# Design review: an antibody Fv against C.MunI

The target is the bacterial control protein C.MunI, and the binder is an antibody Fv, numbered sequentially along each chain. All structures and rankings here are predictions, with no experiment behind them.

Target sequence: MNDIKIRFGNKLKKLRKEKTDLSQESFAAQIDLDRTYYSSIENGKRNVSLVNLEKISAGLGITLSELFSDIEKE

Starting design: VH: QVQLQESGPGLVAPSQSLSITCTVSGFSLTSHNVNWVRQPPGKGLEWLGMILSNGVISYNSALKSRLSISKDNSKSQVFLKMNSLHTDDTARYYCARTPFLAPYYWGQGTTLTVSS VL: DIVLTQSPASLSASVGETVTITCRASGNVGLALAWYQQKQGKSPQLLVYYIYYLADGVPSRFSGSGSGTQYSLKINSLQPDDFGSYYCQHYLYLIATFGGGTKLEIK

A model of the two together, with the target as the first chain:
């Protein structure tokens, strides 16, 4: 149940909605990521690469540290 | 090889409209975003707007009422239209592709002079 | 919208000197801060992206730094080819803004 991919995907969806007013498609386009690839990250189906994590954090306007904050809390 | 090339009218009278075309090669407009940036003579860079790979458009809020950006993916062209030109719109106009949340590949720019 | 304030507006320095140009943002931009060099009569060229990373072909005497709302571009050991204008830029939430520019004159 608490797979890291699922926990990260849920946090990412929340951050995208809170920090931006963008759909998955528009956010992925903004950061030069494939829409299907990005959607699979949010849905907990993809082990996202480190390079793409940096693109994601840049597009959210936060640090990598902030991107992963509280991920270990239940 | 990634290239962007602007073409426009060069000289336009005040109150008329501008149309500039950015023709791209080496990448697909369905996969990458394109920005428009201008620079008046002797002045700094001003972002005008962008069109995303998915067709979503964003504009500089101060110029939004006069700007229109569109593209034709099959022709590899991005279009900038600006209405109600003033002499202050005299500038070099650039299109640029944005990886890394920053315009990286730039065209050479095309000069627009607004004069009677 | 985020406003970027560059300082100084112009700067004179000698070959071999080290200079620092600053960019202050009206809000936190995270990693979304870049620097450009523009030589007279040419298109802008990306120097630094994501605050720190040098674009391809940029000499290591250039470096970017900063966090929060304060960012800097440092040029060590100025060369004659370094004169021109420098701009910071951010891009967040579909909005981009350039700083006002810094003109670097080699003396």
């Amino acid at each position: 149940m608490n797979d890291i991919k699922i926990r990260f995907g849920n946090k990412l969806k929340k951050l995208r909605k809170e920090k931006t007013d963008l759909s998955q498609e528009s956010f992925a386009a903004q950061i030069d990521l494939d829409r299907t690839y990005y959607s699979s990250i949010e849905n907990g189906k993809r082990n996202v690469s480190l390079v793409n994590l940096e693109k994601i954090s840049a597009g959210l306007g936060i640090t990598l540290s902030e991107l992963f904050s509280d991920i270990e809390k239940e | 090889q990634v290239q962007l090339q602007e073409s426009g009218p060069g000289l336009v009278a005040p109150s008329q409209s501008l149309s500039i075309t950015c023709t791209v090669s080496g990448f697909s407009l369905t996969s990458h975003n394109v920005n428009w940036v201008r620079q008046p003579p002797g002045k700094g860079l001003e972002w005008l707007g962008m069109i995303l790979s998915n067709g979503v458009i964003s504009y500089n809020s101060a110029l939004k009422s006069r700007l229109s950006i569109s593209k034709d993916n099959s022709k590899s062209q991005v279009f900038l239209k600006m209405n109600s030109l003033h002499t202050d719109d005299t500038a070099r106009y650039y299109c640029a592709r944005t990886p890394f949340l920053a315009p990286y590949y730039w065209g050479q720019g095309t000069t627009l002079t607004v004069s009677s | 919208d985020i406003v970027l304030t560059q300082s100084p507006a112009s700067l004179s320095a000698s070959v071999g000197e080290t200079v620092t140009i600053t960019c202050r943002a009206s809000g936190n931009v995270g990693l979304a801060l870049a620097w450009y060099q523009q030589k007279q009569g040419k298109s802008p060229q990306l120097l630094v992206y994501y605050i720190y990373y040098l674009a391809d072909g940029v000499p290591s005497r250039f470096s970017g730094s900063g966090s929060g709302t304060q960012y800097s571009l440092k040029i060590n050991s100025l060369q004659p080819d370094d004169f021109g204008s420098y701009y910071c830029q951010h891009y967040l939430y579909l909005i981009a803004t350039f700083g006002g520019g810094t003109k670097l004159e080699i003396k």

The starting design lies across two helical stretches of the target and their adjoining loops. Heavy Asn33, Leu52 and Asn54 meet the first, around target Glu25, Ser26 and Ala29. Light Leu31, Tyr50 and Tyr53 cover the second, at target Glu54 and Ala58. Heavy Leu101 spans the two, while light CDR-L3 reaches target Thr20, Leu22 and Gln30.

Each variant is compared with the baseline, the best design up to that point.

## The light-chain tyrosines and CDR-H2

Light Tyr53→Ala/Leu94→Tyr ranks lower than the starting design. Tyr53, in CDR-L2, hydrogen-bonds to target Glu54, while Leu94, in CDR-L3, rests against target Leu22 and Gln30. The model cannot place the variant reliably, so either the lost polar group or the added bulk could be responsible.

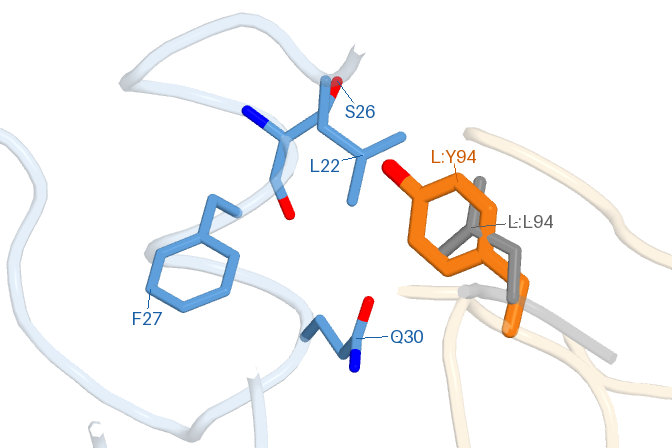
Light Leu94→Tyr near target Leu22, Ser26, Phe27 and Gln30, with the old side chain gray, the new one orange and the target blue. In every panel, a dashed line is a polar contact in that particular model; the text follows the consensus of the predictions, so the two can differ.

Heavy Ser53→Arg is predicted to bind better. The CDR-H2 serine only grazes target Ala29. Arginine lies along that residue, forms a salt bridge with target Glu25 and hydrogen-bonds to the backbone of target Leu33. A long, positive side chain seems well suited to this acidic patch, and the substitution enters the baseline.

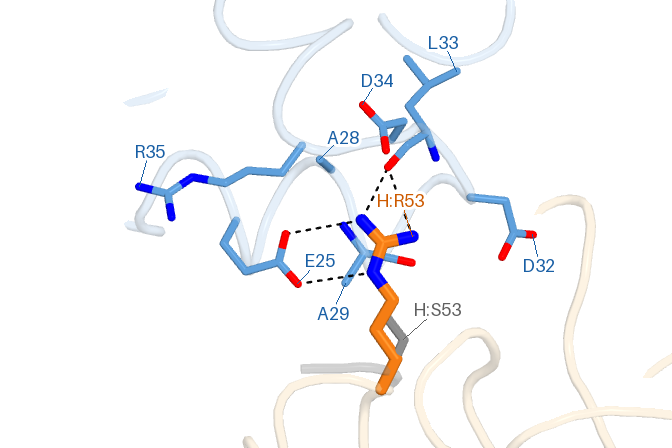
Heavy Ser53→Arg with target Glu25, Ala29, Asp32 and Leu33.

Light Ala96→Tyr is disfavored by the calculation. This CDR-L3 alanine has no persistent target contact, and tyrosine merely brushes target Gln30. Meanwhile, light Tyr91 loses its packing against Gln30 and light Leu94 its backbone hydrogen bond to it, suggesting that the ring disturbs its neighbors.

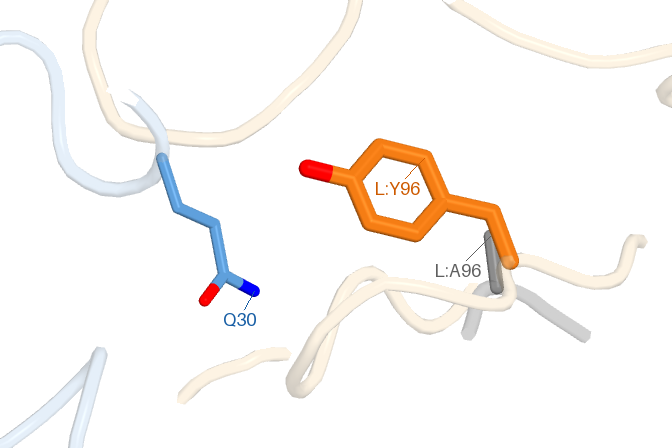
Light Ala96→Tyr beside target Gln30.

Light Tyr53→Lys ranks about level with the baseline and is not kept. A salt bridge to target Glu54 replaces the tyrosine's hydrogen bond and packing, and light Tyr52 picks up a hydrogen bond to the same glutamate. The exchange appears to be an even one.

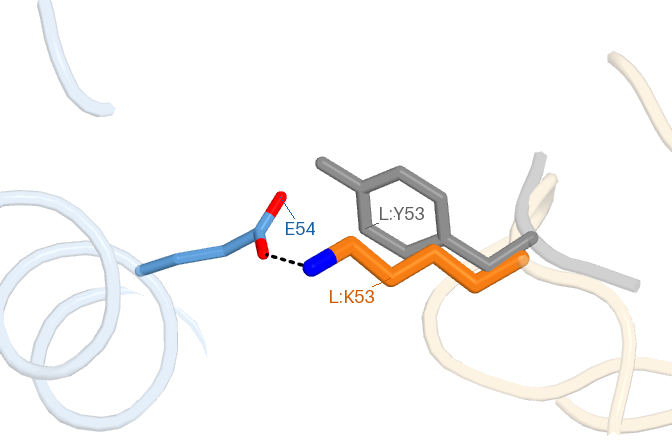
Light Tyr53→Lys beside target Glu54.

Heavy Leu52→Phe/light Gly30→Arg is predicted to be severely damaging. Leu52, in CDR-H2, sits against target Ser26 and Ala29, and Gly30, in CDR-L1, skims target Gly61. Both substitutions add bulk close to the target, but no dependable binding pose emerges, and this variant cannot separate their effects.

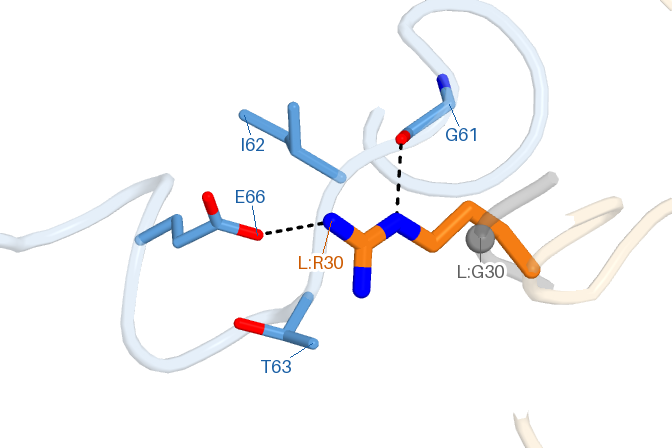
Light Gly30→Arg near target Gly61, Ile62, Thr63 and Glu66.

Light Tyr53→Glu is less likely to bind, by the model. It replaces a hydrogen-bonding partner of target Glu54 with a nearby negative charge. Since lysine is tolerated here, repulsion is a more plausible cause than loss of the ring.

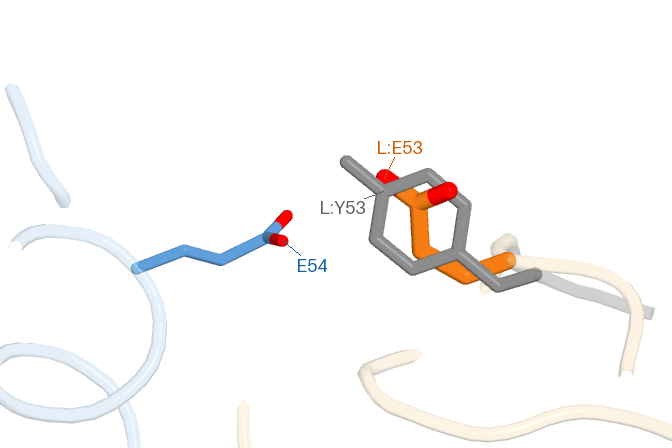
Light Tyr53→Glu beside target Glu54.

Heavy Leu52→Tyr ranks far lower. Leucine fits against the helix at target Ser26 and Ala29, whereas with tyrosine the model finds no convincing placement for the Fv. The space probably cannot accommodate a rigid aromatic ring, which could also account for the earlier variant containing phenylalanine.

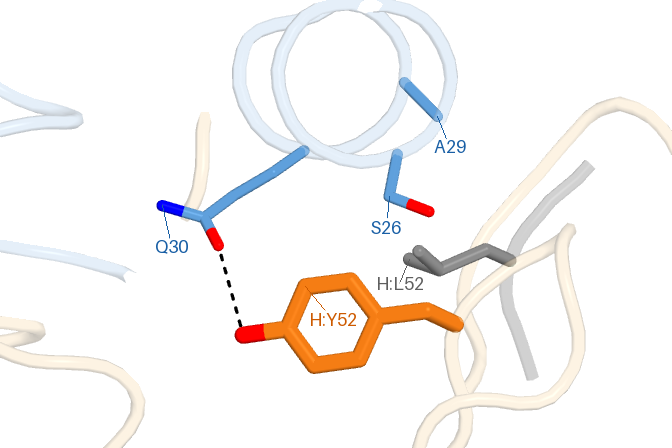
Heavy Leu52→Tyr near target Ser26, Ala29 and Gln30.

## CDR-H3 and the CDR-L3 edge

Heavy Pro99→Glu/light Tyr93→Pro is favored by the calculation, and both substitutions join the baseline. In CDR-H3, a glancing contact with target Asp32 becomes a close approach of like charges. In CDR-L3, proline keeps contact with target Thr20 and reaches Gly59, but gives up the tyrosine's contacts with target Lys19 and Leu60.

These local changes hardly explain the gain. Elsewhere, however, heavy Arg53 forms a salt bridge with target Asp32, light Asn28 hydrogen-bonds to target Glu66, and light Gly30 makes a backbone hydrogen bond with target Gly61. The Fv may settle differently as a whole, and neither substitution can be credited alone.

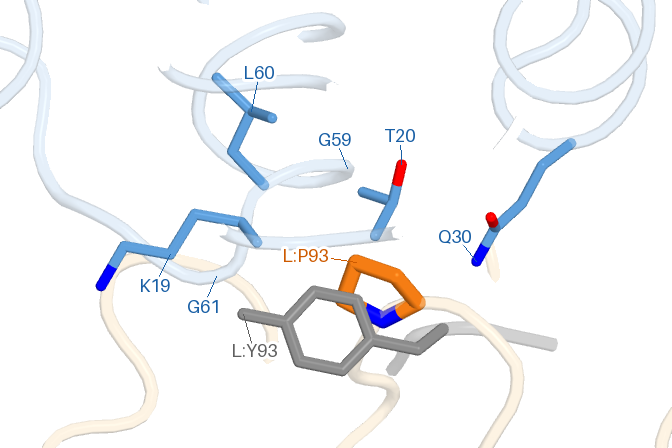
Light Tyr93→Pro with target Lys19, Thr20, Gly59 and Leu60.

Heavy Thr98→Ser is predicted to be tolerated, leaving the ranking essentially unchanged and the baseline in place. Neither side chain consistently reaches the target from this CDR-H3 position, so removing a methyl group presumably matters little.

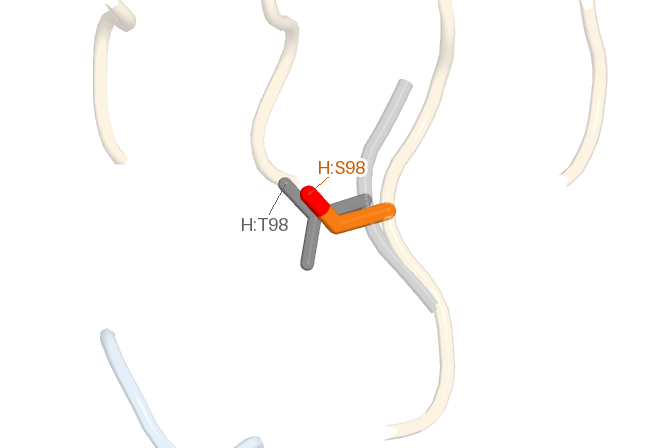
Heavy Thr98→Ser, with no target residue close enough to draw.

Heavy Leu101→Asn also ranks about the same and is not adopted. The CDR-H3 leucine nestles against target Gln30, Ile31 and Ala58, while asparagine makes only light contact with these and their neighbors. Despite its central location, this hydrophobic packing appears dispensable.

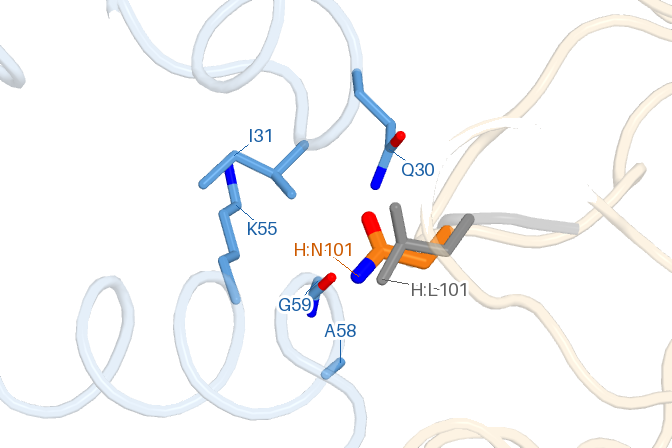
Heavy Leu101→Asn among target Gln30, Ile31, Lys55, Ala58 and Gly59.

## The two helical faces

Light Leu31→Ile is predicted to be advantageous and is carried forward. In CDR-L1, leucine contacts target Ala58 and makes a backbone hydrogen bond with target Ile62. Isoleucine lies against both Glu54 and Ala58, and light Tyr91 now packs against and hydrogen-bonds to target Gln30. Branching nearer the backbone may fit this helix better, enough to offset losing the Ile62 bond and those from light Asn28 and Gly30.

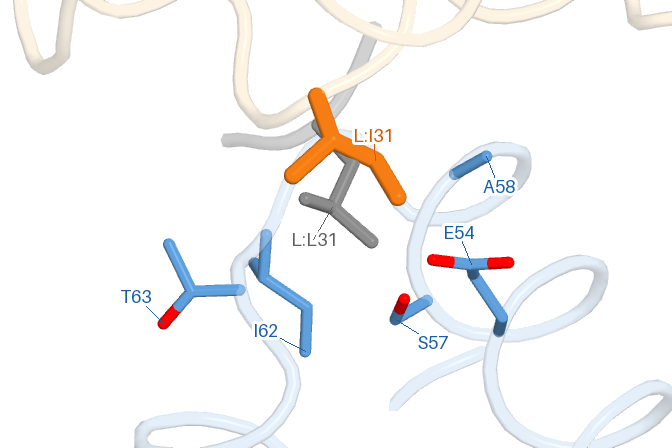
Light Leu31→Ile with target Glu54, Ser57, Ala58 and Ile62.

Heavy Leu52→Phe, now on its own, is predicted to bind worse. In this baseline leucine touches target Ala29 and Gln30, but phenylalanine retains only Gln30. Together with the tyrosine result, this suggests that the site prefers a compact aliphatic side chain to a ring.

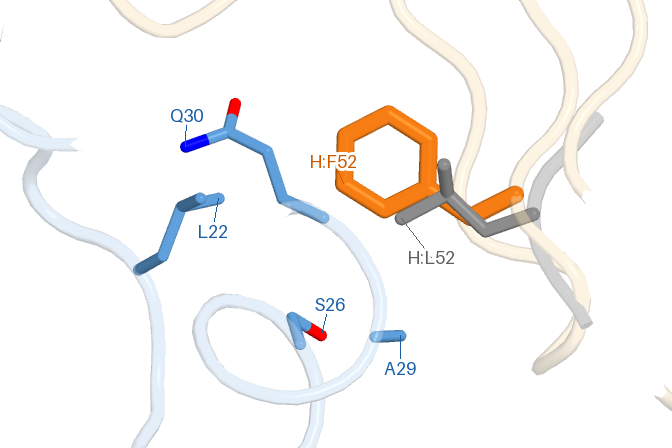
Heavy Leu52→Phe near target Ser26, Ala29 and Gln30.

Heavy Asn54→Asp/Phe100→Asn makes no appreciable difference to the ranking, so the baseline stands. Aspartate preserves the CDR-H2 hydrogen bond to target Ser26 and adds packing there, perhaps offsetting its charge near target Glu25. Position 100, in CDR-H3, has no lasting target contact in either form.

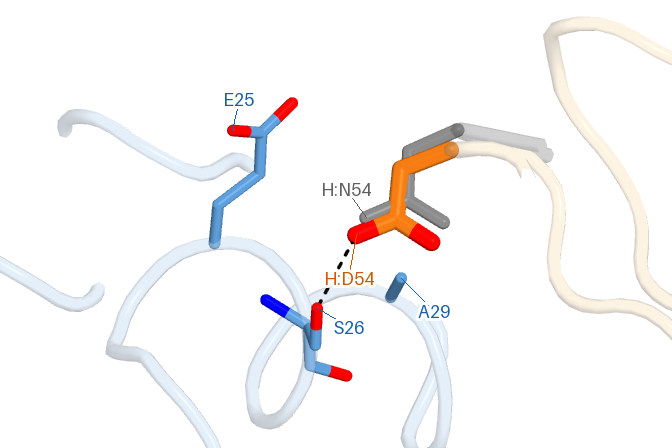
Heavy Asn54→Asp with target Glu25, Ser26 and Ala29.

Light Tyr50→Ile ranks lower. The CDR-L2 tyrosine covers target Glu54 and Ala58, but isoleucine reaches only Glu54, and light Tyr91 loses its hold on target Gln30. The broad ring may both cover the helix and help position that neighboring tyrosine.

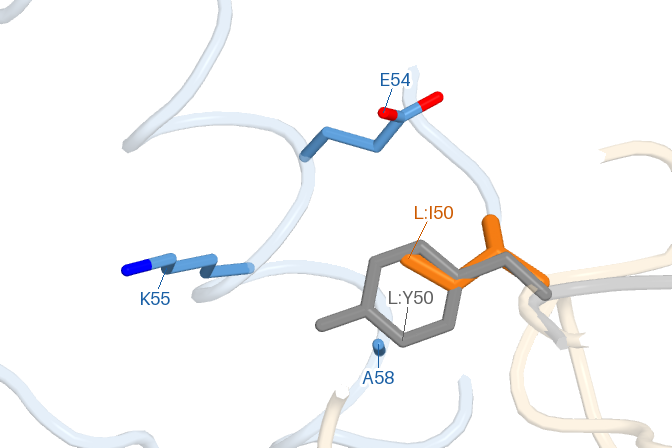
Light Tyr50→Ile near target Glu54, Lys55 and Ala58.

Light Tyr50→Asn/Tyr91→Arg is strongly disfavored by the calculation. Asparagine scarcely reaches target Ala58, and arginine in CDR-L3 trades the tyrosine's packing and hydrogen bond at target Gln30 for faint contacts. Both helices lose an aromatic partner, though each substitution's share of the penalty is unknown.

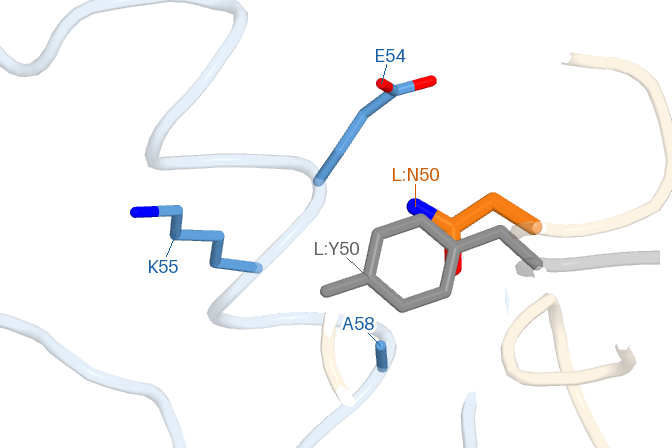
Light Tyr50→Asn near target Glu54, Lys55 and Ala58.

## The resulting complex

The best design carries heavy Ser53→Arg/Pro99→Glu and light Leu31→Ile/Tyr93→Pro. It ranks far higher than the starting design, and its interface is predicted with confidence.

Final design: VH: QVQLQESGPGLVAPSQSLSITCTVSGFSLTSHNVNWVRQPPGKGLEWLGMILRNGVISYNSALKSRLSISKDNSKSQVFLKMNSLHTDDTARYYCARTEFLAPYYWGQGTTLTVSS VL: DIVLTQSPASLSASVGETVTITCRASGNVGIALAWYQQKQGKSPQLLVYYIYYLADGVPSRFSGSGSGTQYSLKINSLQPDDFGSYYCQHYLPLIATFGGGTKLEIK

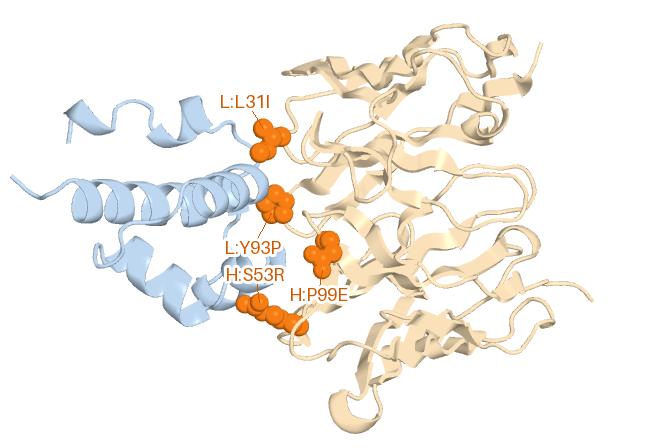
The whole final complex, with the target pale blue, the binder pale orange and side chains that differ from the start shown as orange spheres.

## What the target wants

Around target Glu25, Ala29 and Asp32, the predictions favor arginine at heavy 53, within reach of an acidic side chain and the target's Leu33 backbone. Beside it they favor leucine at heavy 52, with a small hydrogen-bonding residue at heavy 54 meeting target Ser26.

At target Glu54 and Ala58, they favor isoleucine at light 31, a broad tyrosine ring at light 50, and tyrosine or lysine at light 53. Target Gln30 is held by light Tyr91 and the backbone of light Leu94, both worth preserving, although neither position is tested alone. Heavy Glu99 and light Pro93 are supported only as a pair, while heavy 98, 100 and 101 tolerate the substitutions tried.

The calculations argue against aromatic rings at heavy 52, tyrosine at light 96, smaller side chains at light 50 and a negative charge at light 53.